Scientist: The target is a TfoX C-terminal domain-containing protein from Gammaproteobacteria, possibly just one domain of it. Its site spans helices and adjoining loops.

Target sequence: MIKLADLPGLGPKSEQMLIESGVDSVEVLREIGSVRAFLRVKHNQGRVSLNLLYALEGALQGKHWLDIASEKKAELLMTLEEHEEVEKRLSDAY

Starting minibinder: QLRDAAALFTEEGLDPEAVGEQFDDLGPSAIEYFFKILFKNKVSAKSLAKISGKILSRLSPKNQKIYKKEFAKFKKAVAAAQ

Colleague: All the structures and binding outcomes we discuss are computed, not measured.

Scientist: Binder Asp25 hydrogen-bonds to the backbone of target Gly11, Lys13 and Ser14, and to Ser14's side chain. Does p.Asp25Tyr improve recognition?

Colleague: No, predicted recognition worsens. No reliable pose emerges; tyrosine probably cannot reproduce those bonds.

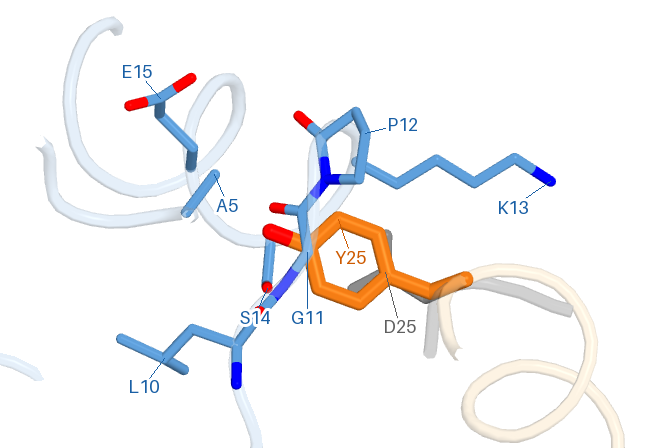
Mutation p.Asp25Tyr, overlaid on the earlier pose near target Gly11, Lys13 and Ser14, with the old side chain gray, the new orange and target residues blue. Here and below, any dashes link polar atoms that lie close in one sampled model; some don't hold up in repeat predictions, and the text doesn't count them.

Scientist: Binder Leu14, in a loop, rests against target Tyr54 and Trp65. Is p.Leu14Tyr stronger, weaker or unchanged?

Colleague: Weaker, by prediction. Its placement is uncertain, but the ring may be too bulky.

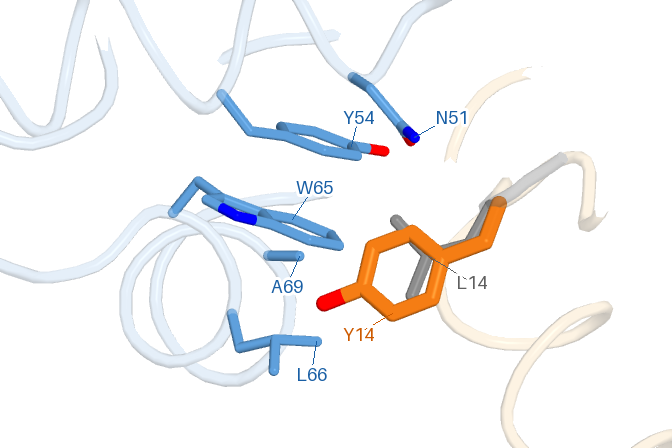
Mutation p.Leu14Tyr near target Tyr54 and Trp65.

Scientist: Binder Gly13 grazes target Leu50, Asn51, Tyr54 and Lys73. Would p.Gly13Pro make a stronger or weaker candidate?

Colleague: Weaker, the predictions suggest, with no dependable pose. The loop may need glycine's backbone freedom.

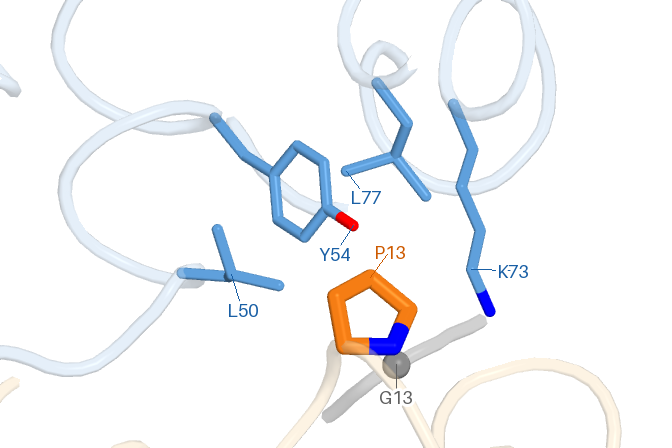
Mutation p.Gly13Pro near target Leu50, Tyr54 and Lys73.

Scientist: Back at binder Leu14, against target Tyr54 and Trp65, does p.Leu14Pro improve recognition?

Colleague: No, modelled recognition worsens. The pose is unresolved; proline may distort the loop and lacks leucine's reach.

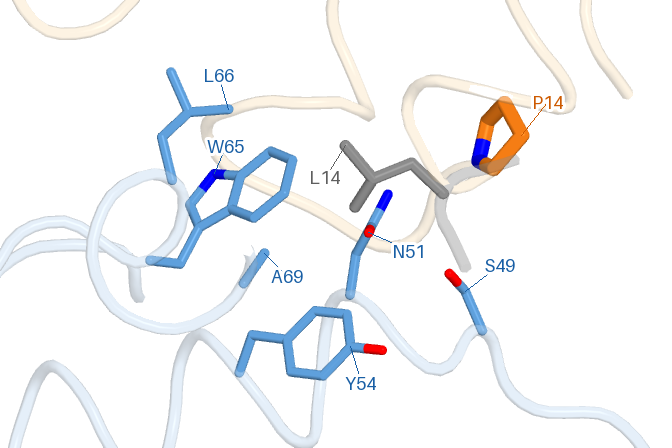
Mutation p.Leu14Pro near target Tyr54 and Trp65.

Scientist: Glu12, in the binder's first helix, touches target Ala69 and hydrogen-bonds to Tyr54 and Ser70. Where does p.Glu12Leu fall: stronger, weaker or unchanged?

Colleague: Stronger in prediction, so it becomes the template for subsequent mutations. Leu12 keeps the backbone bond to Tyr54 and the Ala69 contact, while binder Glu21 gains a salt bridge to target Arg47. A nonpolar side chain probably suits alanine's methyl group better.

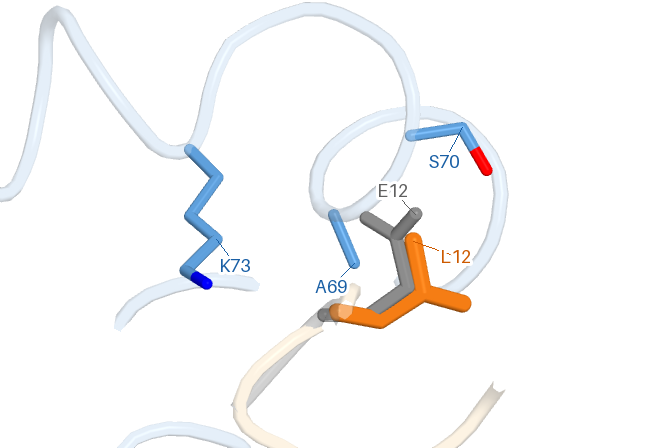
Mutation p.Glu12Leu near target Ala69, Ser70 and Lys73.

Scientist: Gln22, in the binder's second helix, hydrogen-bonds to target Asn51 and lies against it and Trp65. Is p.Gln22Leu a stronger or weaker candidate?

Colleague: Weaker, as computed. Leucine keeps only Trp65, and binder Glu21's salt bridge disappears. Losing Asn51 plausibly contributes.

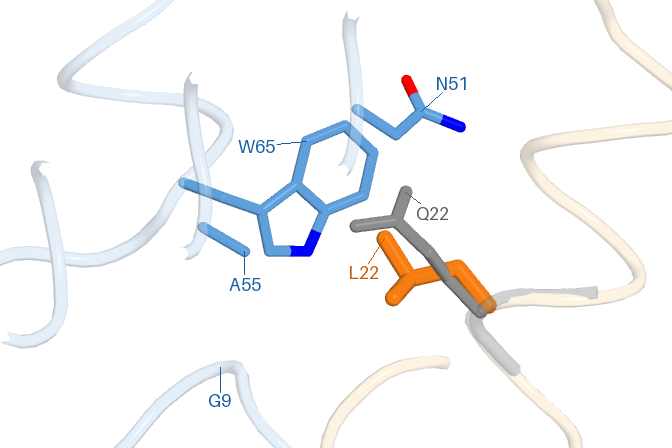
Mutation p.Gln22Leu near target Asn51 and Trp65.

Scientist: Binder Phe23 only brushes target Trp65. Does p.Phe23Ile improve recognition?

Colleague: No, predicted recognition is about the same, so the template stays. Isoleucine is similarly peripheral. Elsewhere, changes may cancel: binder Asp24 pairs with target Lys13 and binder Ala18 bonds to target Asn51, while the binder loses Glu21's bridge and Gln22's packing against Asn51.

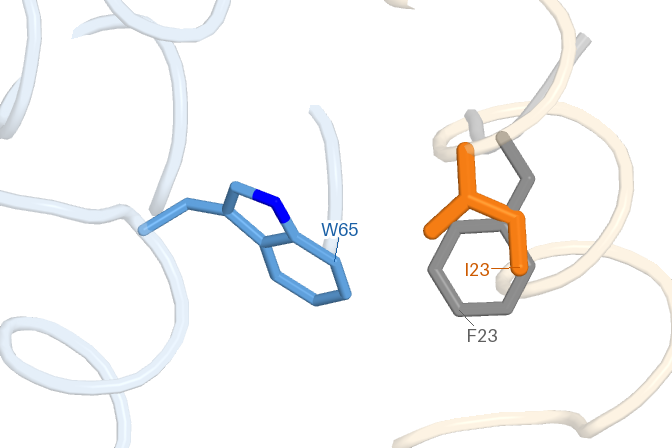
Mutation p.Phe23Ile near target Trp65.

Scientist: Binder Ala18 sits against target Asn51. Is p.Ala18His stronger, weaker or no different?

Colleague: A weaker predicted binder. Histidine hydrogen-bonds to target Ser49 instead, and binder Glu21's bridge is lost. A small residue may fit better beside Asn51.

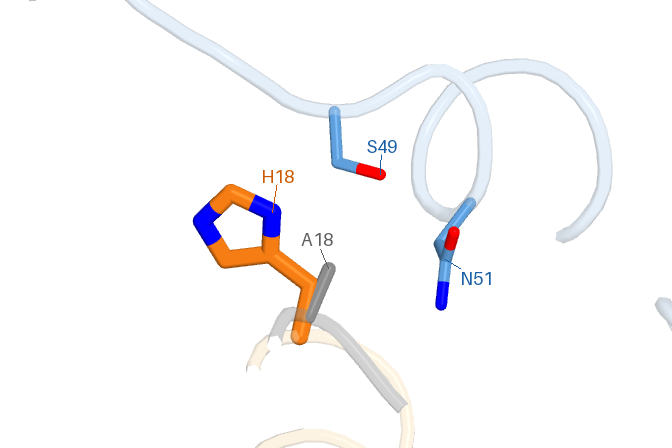
Mutation p.Ala18His near target Ser49 and Asn51.

Scientist: Ile37, in the binder's third helix, contacts target Leu66. Would p.Ile37Phe be stronger or weaker?

Colleague: Far stronger, the predictions say, and it joins the template. Phenylalanine still meets Leu66, while binder Glu21's bridge goes. The broad ring may cover that leucine better, though the contacts alone don't explain so large a gain.

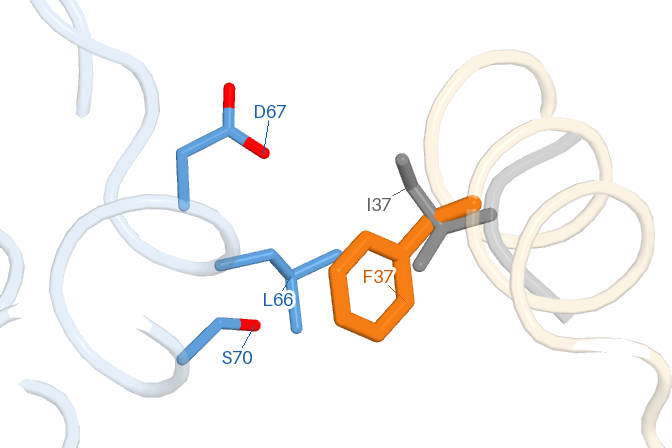
Mutation p.Ile37Phe near target Leu66, Asp67 and Ser70.

Scientist: With binder Phe37 now on target Leu66, does p.Phe37His improve recognition?

Colleague: No, computed recognition worsens. Histidine also reaches Leu66, but its smaller, polar ring is probably a poorer partner.

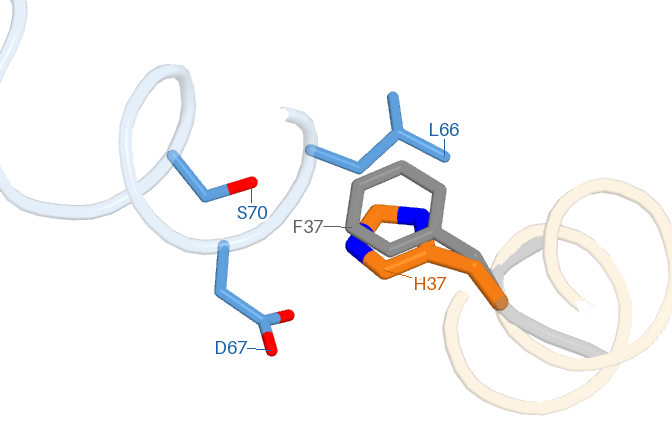
Mutation p.Phe37His near target Leu66, Asp67 and Ser70.

Scientist: Binder Asp25 still bonds to target Gly11, Lys13 and Ser14. How does p.Asp25Arg sort: stronger, weaker or unchanged?

Colleague: Far weaker in prediction, without a trustworthy pose. Backbone NH groups at a helix's start favor a carboxylate, so long, positive arginine is probably mismatched.

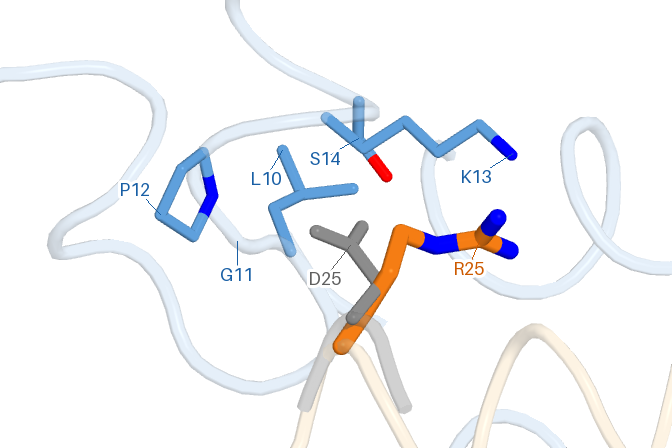
Mutation p.Asp25Arg near target Gly11, Lys13 and Ser14.

Scientist: Binder Gln22 bonds to target Asn51 and touches Trp65. Is p.Gln22Phe a stronger or weaker candidate?

Colleague: Neither; it is modelled as roughly equivalent, and glutamine stays. The ring contacts target Asn51, Ala55 and Trp65. Binder Ala18 also bonds to Asn51, and binder Leu12 and Phe37 reach target Ser70. Wider packing may repay the lost hydrogen bond, as leucine's apparently cannot.

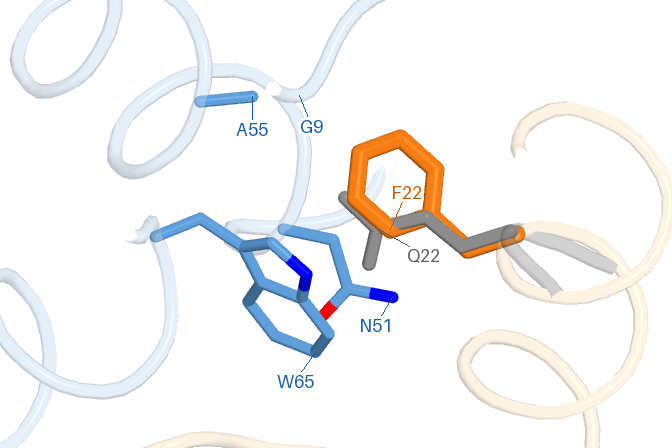
Mutation p.Gln22Phe near target Asn51, Ala55 and Trp65.

Scientist: Binder Leu26 leans on target Gly9 and Leu10. Does p.Leu26Ala improve recognition?

Colleague: No, predicted recognition holds about level, and leucine stays. Alanine keeps only Gly9, but binder Gln22 bonds to that glycine's backbone, and binder Leu12 and Phe37 meet target Ser70, perhaps compensating.

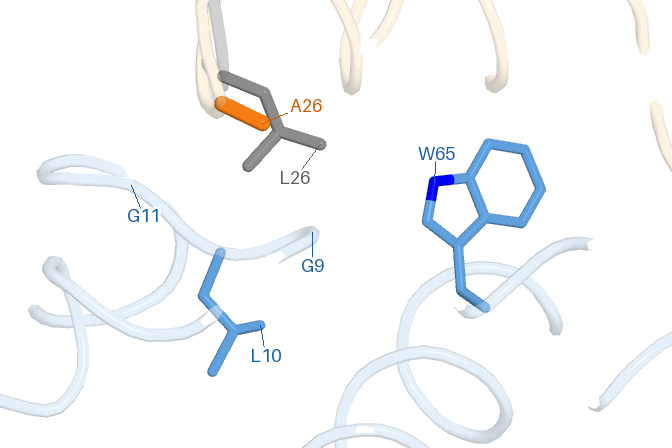
Mutation p.Leu26Ala near target Gly9 and Leu10.

Scientist: Asn41, in the binder's third helix, has no steady target contact. Is p.Asn41Lys stronger, weaker or unchanged?

Colleague: Stronger, as computed, so this round updates the template. Lysine hydrogen-bonds to target Ser70, probably thanks to its reach. Binder Leu12 and Phe37 also settle against Ser70, while binder Leu14 loses target Trp65.

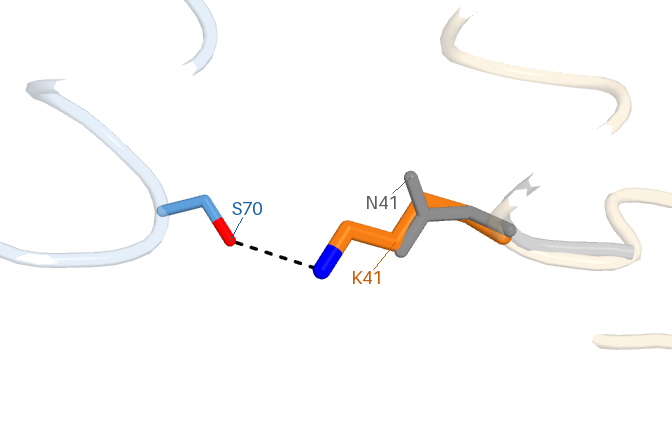
Mutation p.Asn41Lys near target Ser70.

Scientist: Thr10, in the binder's first helix, skims target Lys73. Would p.Thr10Lys be stronger or weaker?

Colleague: Neither, by prediction, so threonine stays. Lysine hardly reaches Lys73 either, suggesting a peripheral position.

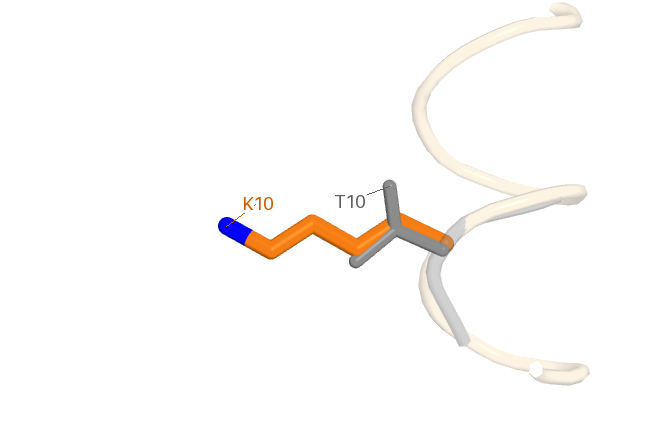
Mutation p.Thr10Lys, with no target residue close enough to draw.

Scientist: Does p.Asp25Trp, replacing the binder's link to target Gly11, Lys13 and Ser14, improve recognition?

Colleague: No, predicted recognition worsens greatly, and the pose is uncertain. The bulky indole presumably cannot replace aspartate as a hydrogen-bond acceptor.

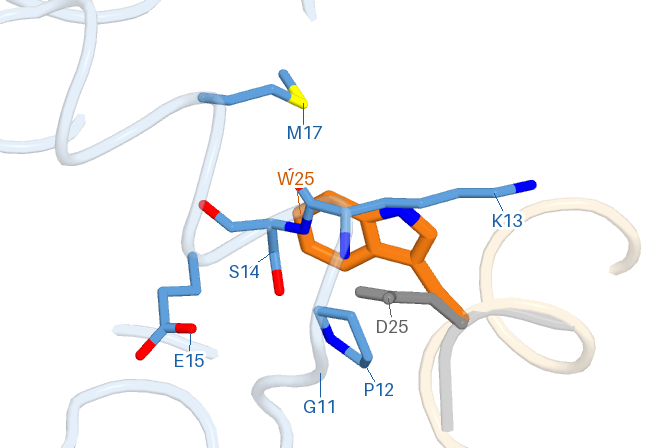
Mutation p.Asp25Trp, overlaid on the earlier pose near target Gly11, Lys13 and Ser14.

Scientist: Binder Phe37 now covers target Leu66 and Ser70. Is p.Phe37Leu stronger, weaker or unchanged?

Colleague: Far weaker, as modelled. Leucine keeps Leu66 but loses Ser70. Together with isoleucine's showing, that suggests hydrophobicity without the ring is insufficient.

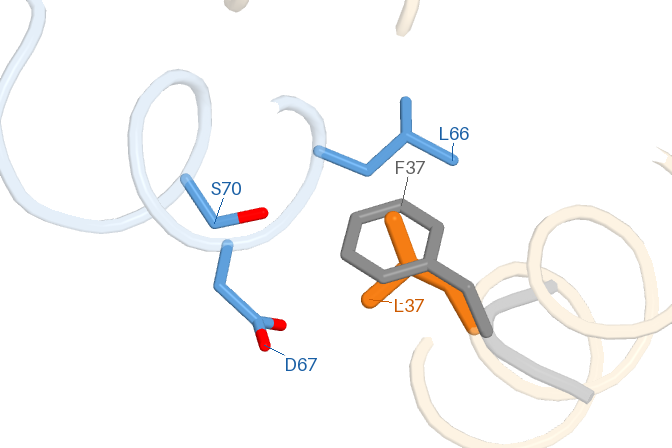
Mutation p.Phe37Leu near target Leu66 and Ser70.

Scientist: Binder Leu12 touches target Ala69 and Ser70, with a backbone bond to Tyr54. Is p.Leu12Met a stronger or weaker candidate?

Colleague: Neither; expected binding is similar, so leucine stays. Methionine keeps those contacts and, like binder Tyr33, gains target Leu66. Either nonpolar side chain seems adequate.

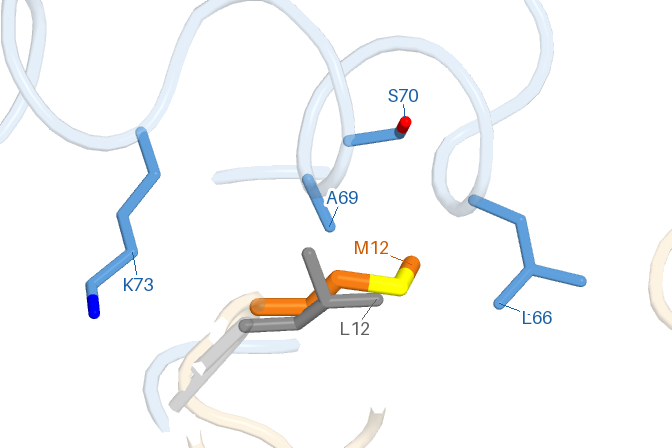
Mutation p.Leu12Met near target Leu66, Ala69 and Ser70.

Scientist: Binder Leu14 now rests on target Tyr54. Does p.Leu14Gln improve recognition?

Colleague: No, computed recognition is far worse. Glutamine leaves Tyr54, touches target Trp65 and bonds to Asn51. Binder Gln22 trades its Asn51 bond for one to target Gly9, and binder Val19 meets Trp65. These contacts probably cannot replace leucine's hydrophobic fit.

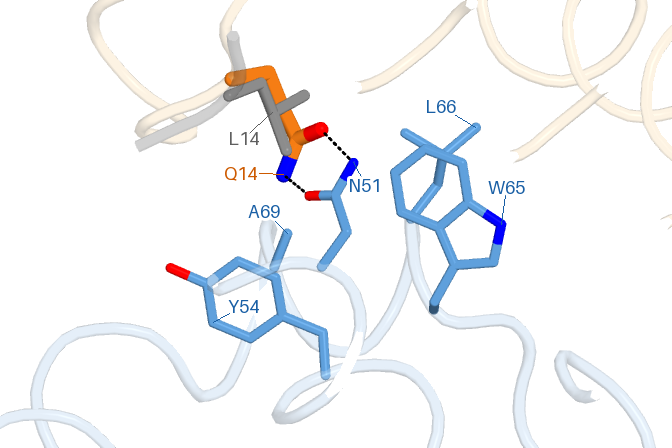
Mutation p.Leu14Gln near target Asn51, Tyr54 and Trp65.

Scientist: Which design is best overall?

Colleague: The one carrying p.Glu12Leu/p.Ile37Phe/p.Asn41Lys. Its predicted binding is far better than the start's, and its interface is confidently modelled.

Its sequence: QLRDAAALFTELGLDPEAVGEQFDDLGPSAIEYFFKFLFKKKVSAKSLAKISGKILSRLSPKNQKIYKKEFAKFKKAVAAAQ

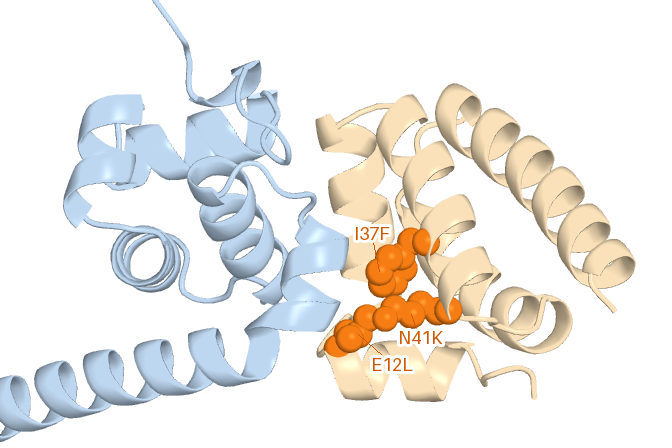
The whole final complex, target pale blue and binder pale orange, with side chains that differ from the start as orange spheres.

Scientist: So what does this target want from a binder?

Colleague: The predictions favor aspartate at binder position 25, accepting hydrogen bonds from target Gly11, Lys13 and Ser14, and phenylalanine at 37, against target Leu66 and Ser70. They also favor binder Leu14 on target Tyr54, leucine or methionine at binder position 12 beside target Ala69, and binder Lys41 reaching target Ser70. Binder position 22 takes glutamine or phenylalanine, both of which engage target Asn51 and Trp65, while binder positions 10, 23 and 26 tolerate the mutations tried.

On the binder, the predictions argue against bulky or positive residues at 25, aliphatic residues or histidine at 37, and tyrosine, proline or glutamine at 14. They also disfavor proline at 13, histidine at 18 and leucine at 22.